# Editing a minibinder against an anti-sigma factor antagonist

The target is an anti-sigma factor antagonist from Sphingomonadales.

Target sequence: MTASGPDDDIALIDVDVDRLDAAAAPALKARLQARLDGSARKILLNLERVSFMDSTGLGVLVSLIKMLGKDGAIAVTGVQPPVRRLFELTRLDTVFRMASGIEEGKAALRG

Starting binder sequence: SPEEERRLKERKYPIYLKIIRELAEKIPDPELRRRAVEETKRLLEKALRESKTVGEFIADYLEAMAKLADVVQQNQ

Backbone model:
């Protein structure tokens, strides 16, 4: 049974906005910083509520790369088609692990 | 080491430039496409000079690509 490990070092962050833009970006960044100050180095972002993202919102997600350093890992799940298209255009999908659901995301981060 | 970080960034630079040009091809207006490539390339070159690690370089590249993607989506 390969799935018996707990999620002790994975921070699950539900992004509870319809639009991840300049209005929503500061609060998300603060939540991410707080989880990283608490020693989390594996981040699973649940974007299932997010139907729109612009470059400001994407910039917050990209700032995670700088915050985590080489020891961290990032996965995303719940990516709706408009946001998935943005990830593919920018090739963010080569840096963030794309998962079809929370359990797949956790499994990808357990490594 | 600083030398290893520089080497890794330099290896990625031509790859990222190719991706920038490929994304910009989606802009129909040739003048806007040219300006968008020039601005995005300027940001990439600045990131190459100023980033301390390959991770910072990758992040700066992705920020520049996000801006280019906005231009692409607004002009299709």
């Amino acid at each position: 049974m390969t799935a018996s490990g707990p999620d002790d070092d994975i921070a699950l962050i539900d992004v509870d906005v319809d639009r991840l833009d300049a209005a929503a970006a500061p609060a998300l960044k603060a939540r991410l910083q707080a989880r990283l100050d608490g020693s989390a180095r594996k981040i699973l972002l649940n974007l299932e509520r997010v139907s729109f993202m612009d470059s400001t919102g994407l910039g917050v997600l990209v700032s995670l790369i700088k915050m985590l350093g080489k020891d961290g890992a990032i996965a995303v799940t719940g990516v709706q088609p408009p946001v998935r298209r943005l990830f593919e255009l920018t090739r963010l999908d080569t840096v963030f692990r794309m998962a079809s659901g929370i359990e797949e995301g956790k499994a990808a981060l357990r490594g | 080491s600083p030398e290893e970080e520089r080497r890794l960034k330099e290896r990625k630079y031509p790859i990222y430039l190719k991706i920038i040009r490929e994304l910009a091809e989606k802009i129909p207006d040739p003048e806007l496409r040219r300006r968008a490539v020039e601005e995005t390339k300027r940001l990439l070159e600045k990131a190459l000079r100023e980033s301390k690690t390959v991770g910072e370089f990758i992040a700066d590249y992705l920020e520049a690509m996000a801006k280019l993607a906005d231009v692409v989506q607004q002009n299709q």

All structures and binding changes here are computer predictions, not laboratory measurements.

1. What does K26L+E63A do to the starting binder? Predicted binding is reduced. Originally, binder K26 rests against target L89 and binder E63 against target V62. The variant has no reliably modelled position on the target, so neither edit can be singled out. The start remains the best design so far.

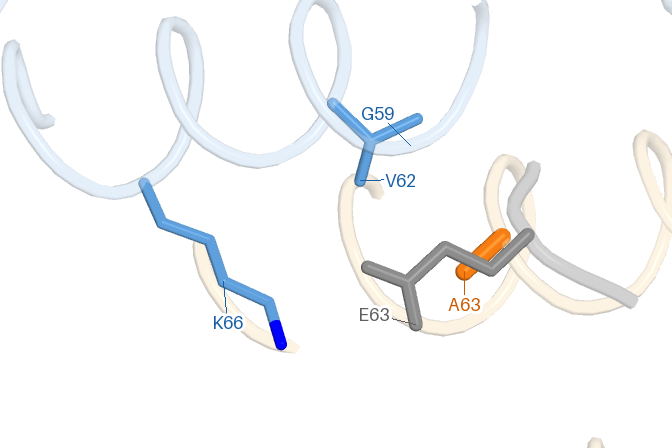
E63A near target G59, V62 and K66, with the old side chain gray, the new one orange and target residues blue. These views use one predicted model apiece and draw its polar contacts as dashes; some don't hold up in repeat predictions, and the text doesn't count them.

2. How does A66E+D70G fare? The calculation disfavors it, and it is dropped. Binder A66 lies against target S55 and L58, while binder D70 hydrogen-bonds to that same serine. Glutamate may crowd the site, and glycine has no side chain to offer the bond, but the new complex is too uncertain to confirm either explanation.

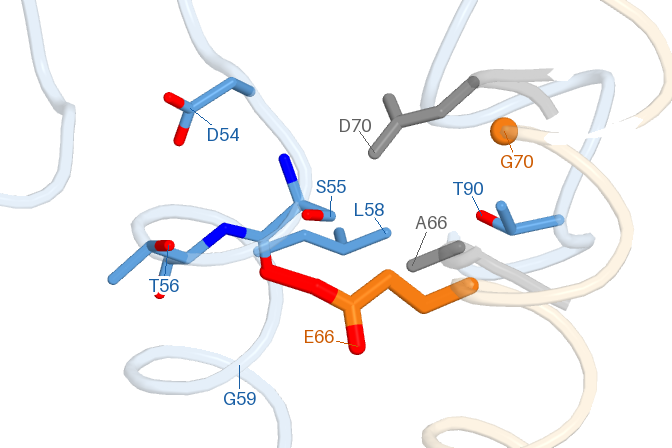
A66E+D70G near target D54, S55, L58 and T90.

3. What follows from I19E+A59W? The modelled interaction gets weaker, so the start is kept. Binder I19 contacts target R91, and binder A59 sits against target I65 and K66. These edits put charge in place of a hydrophobic group and bulk in place of a small one, but no dependable pose shows which matters.

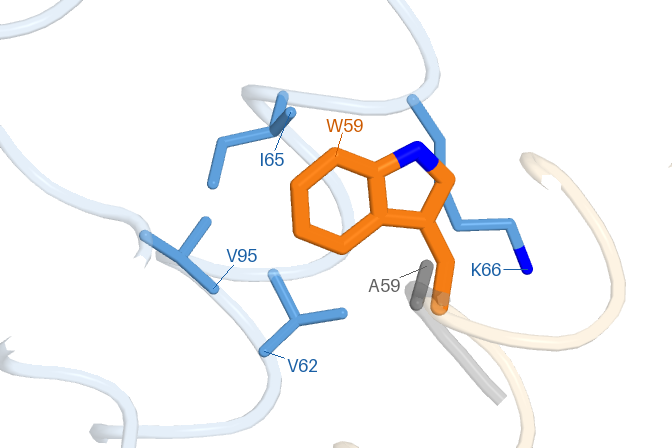
A59W near target V62, I65, K66 and V95.

4. How does the interface respond to M65Q+A66G? It deteriorates in the model, and the pair is set aside. Beforehand, binder M65 meets target T90 and binder A66 meets target S55 and L58. The variant cannot be placed with confidence, and this round alone cannot separate the added polarity from the lost methyl group.

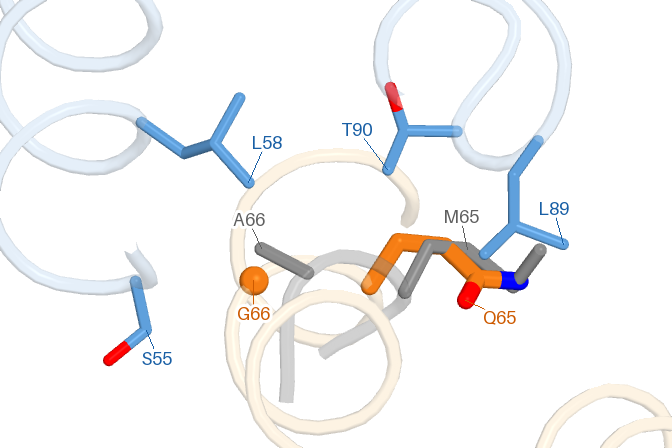
M65Q+A66G near target S55, L58, L89 and T90.

5. What about D70R alone? It is expected to reduce affinity and is not kept. A long, positive side chain replaces the aspartate that hydrogen-bonds to target S55. The resulting pose is uncertain, but this site may prefer a hydrogen-bond acceptor, a role arginine fills poorly.

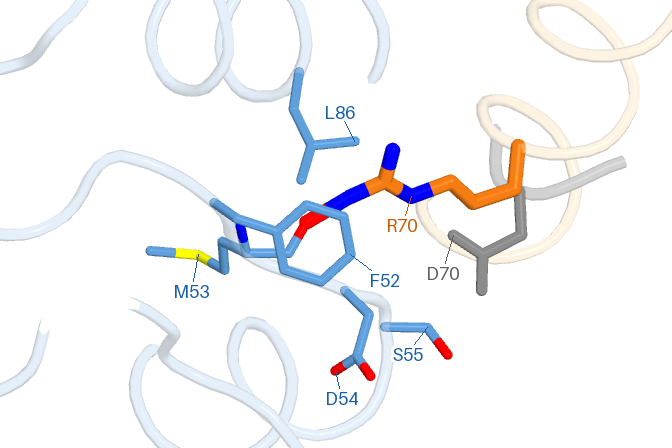
D70R near target M53, D54, S55 and L86.

6. What about A66G alone? Predicted binding is greatly improved, making this the best design so far. Where alanine presses against target S55 and L58, glycine only grazes them and target T90. Removing the methyl group may let the binder's third helix settle more comfortably. The comparison also points to M65Q as the liability in round 4.

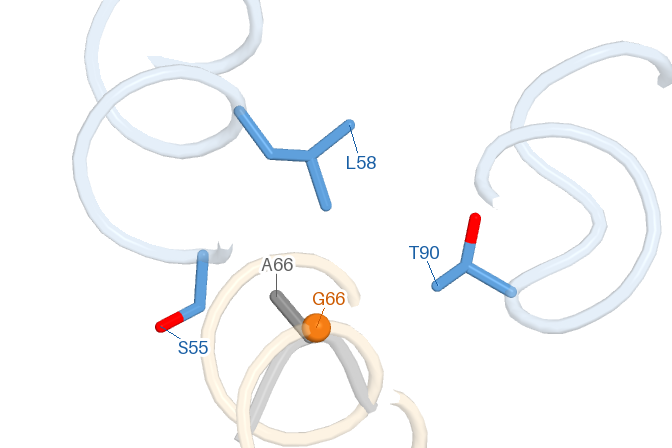
A66G near target S55, L58 and T90.

7. What does adding E22R+E63Y do? The modelled interface deteriorates, and neither edit is retained. Binder E22 forms a salt bridge with target R91, whereas arginine finds no lasting partner, plausibly because like charges repel. At binder position 63, contact shifts from target V62 to G59. Either change could contribute.

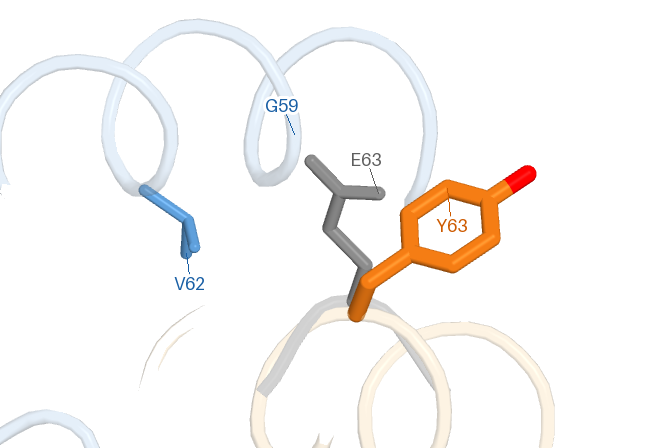
E63Y near target G59 and V62.

8. How does G55Y+L62Y compare? The calculation strongly favors it, and both edits are carried forward. Binder G55 hardly reaches target I65, but tyrosine lies against I65, G69 and K70. Binder Y62 keeps leucine's partners, target V62, L92 and V95. Elsewhere, binder I58 gains contact with target I65, and binder D60 loses its salt bridge to target K66. The rings probably cover this largely hydrophobic surface more fully, though their separate shares are unknown.

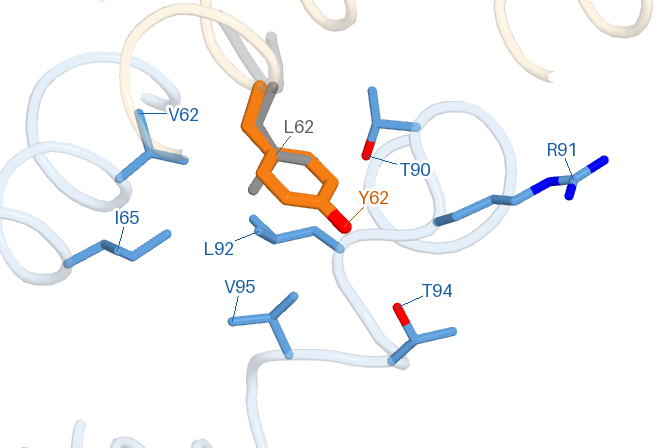
L62Y near target V62, I65, L92 and V95.

9. What comes of E63A+D70E? The pair is expected to enhance affinity and joins the best design so far. Binder E63, now against target G59, gives way to an alanine that just brushes target V62. Binder E70 keeps the hydrogen bond to target S55, adds one to its backbone, and lies against both S55 and D54. Its longer reach may outweigh repulsion from the acidic D54, although E63A could also contribute.

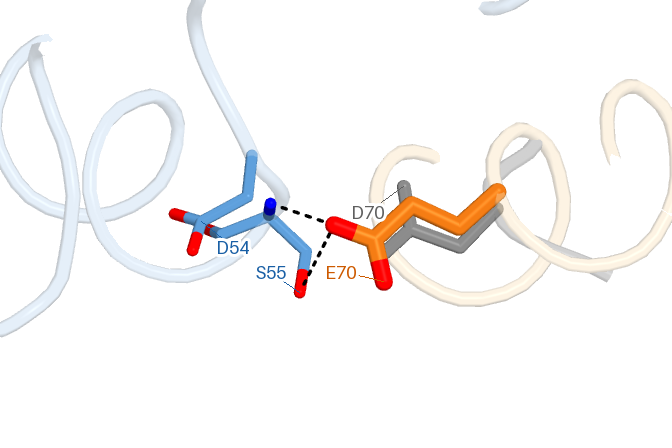
D70E near target D54 and S55.

10. What is the effect of Y62M? The modelled interaction gets much weaker, so tyrosine stays. Methionine still meets target V62 and L92 but exchanges V95 for T90. The salt bridge between binder D60 and target K66 returns without making up the loss. A flexible chain seems to fill this site less well than the flat ring.

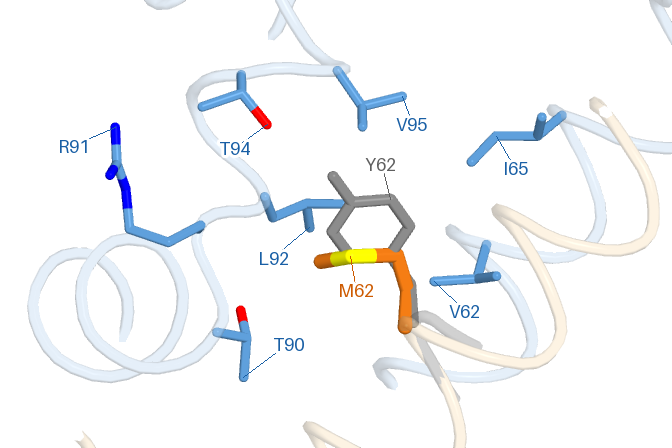
Y62M near target V62, T90, L92 and V95.

11. Where does M65S+G66H lead? Predicted binding is sharply reduced, and the pair is discarded. Serine shortens the side chain resting on target T90, while histidine puts a ring where glycine skims target S55, L58, L86 and T90. Lost packing and crowding are both plausible, but there is no trustworthy pose to check.

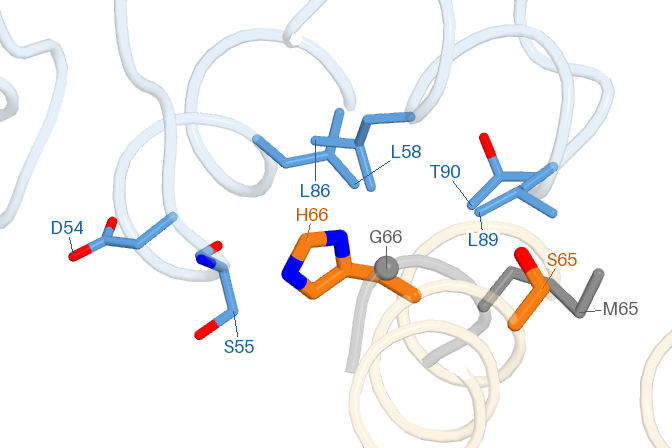
M65S+G66H near target S55, L58, L86 and T90.

12. How does I19R+Q73M turn out? Predicted binding is essentially unchanged, and the best design so far stands. Binder R19 contacts target R91 as isoleucine does, but brings like charges together. Binder M73 keeps glutamine's contact with target L89 and adds L86. The effects may be small, or they may cancel.

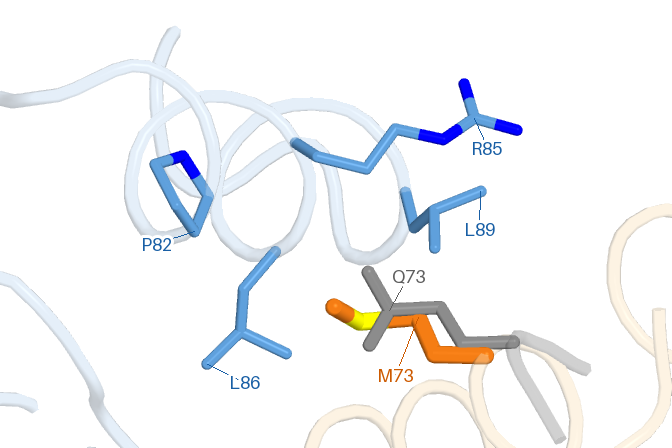
Q73M near target P82, R85, L86 and L89.

13. What happens with A69E+Q76W? It is heavily disfavored by the calculation and left behind. Binder A69 sits against target L89, while Q76, at the binder's end, only skirts target R85. A charge beside leucine could be costly, but the variant's placement is unreliable and the tryptophan may share responsibility.

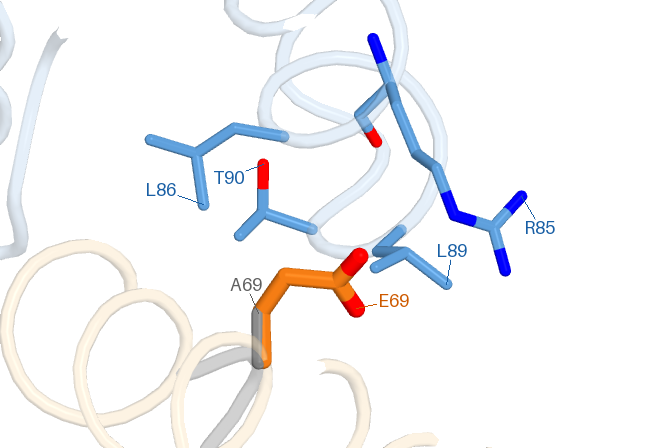
A69E, with the variant laid onto the earlier design's pose, near target R85, L86, L89 and T90.

14. What does Y62W do? The modelled interface deteriorates markedly, so tyrosine is retained. Tryptophan keeps target V62, L92 and V95, adds T90 and R91, and hydrogen-bonds to the T90 backbone. These contacts do not explain the loss. Taken with leucine and methionine, the result suggests that shape matters more here than sheer size.

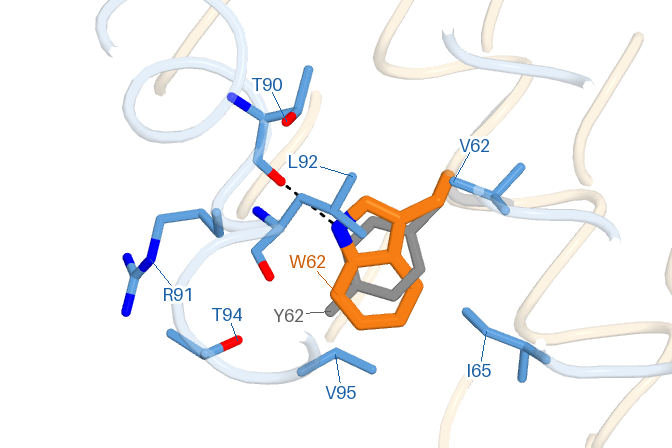
Y62W near target V62, T90, R91, L92 and V95.

15. How does K26W+E70H perform? It is expected to reduce affinity substantially and is not adopted. Binder position 26 trades packing against target L89 for a glancing contact with R85. Binder H70 meets target D54, S55 and L86 and hydrogen-bonds to the M53 backbone, but lacks glutamate's bonds to S55. Either loss may underlie the result.

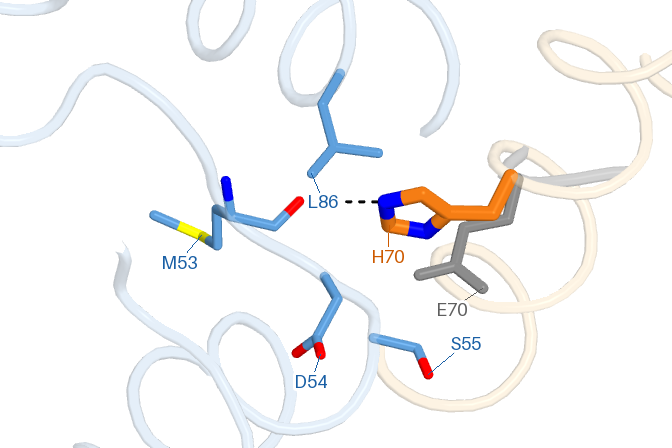
E70H near target M53, D54, S55 and L86.

16. What results from I19R+A63D? The modelled interaction is about as strong as before, and the edits are not carried forward. Binder R19 again preserves contact with target R91 despite their shared charge. Binder A63 only brushes target V62, and aspartate is similarly light against S55, G59 and V62, which may explain why it is tolerated.

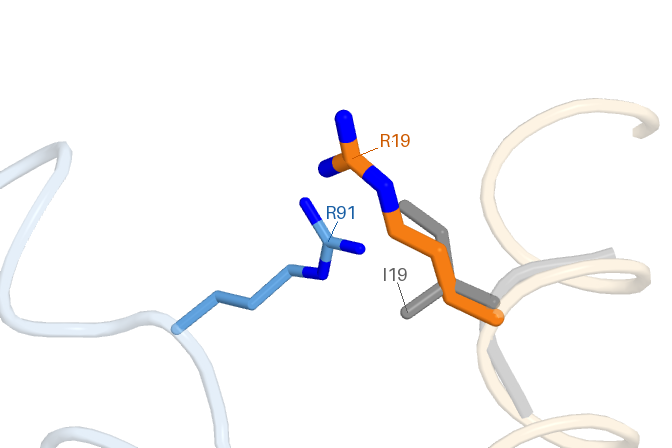
I19R beside target R91.

The best design overall comes from round 9 and carries G55Y+L62Y+E63A+A66G+D70E. Its predicted binding is greatly improved over the start.

Final binder sequence: SPEEERRLKERKYPIYLKIIRELAEKIPDPELRRRAVEETKRLLEKALRESKTVYEFIADYYAAMGKLAEVVQQNQ

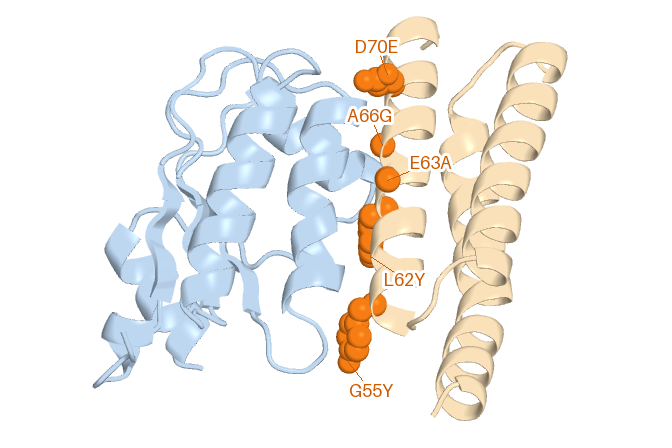
The final complex, with the target pale blue, the binder pale orange and side chains that differ from the start as orange spheres.

The predictions favor a binder whose third helix carries most of the interface. They favor tyrosines at binder positions 55 and 62, introduced together, the first covering target I65, G69 and K70 and the second target V62, L92 and V95. Binder position 66 does best as glycine, apparently leaving room near target S55 and L58. Glutamate at binder position 70, favored alongside alanine at 63, hydrogen-bonds to target S55.

Around this core, the favored design keeps nonpolar binder M65 against target T90 and small binder A69 against target L89. From the first helix, L23 and K26 also meet target L89, and E22 forms a salt bridge with target R91. Binder positions 19, 63 and 73 appear to allow some variety.

The calculations argue against methionine or tryptophan at binder position 62, glutamine at 65 and arginine at 70. Paired edits suggest, less firmly, avoiding bulk at 59 or 66, charge at 69, charge reversal at 22, and loss of the hydrogen bonds to target S55.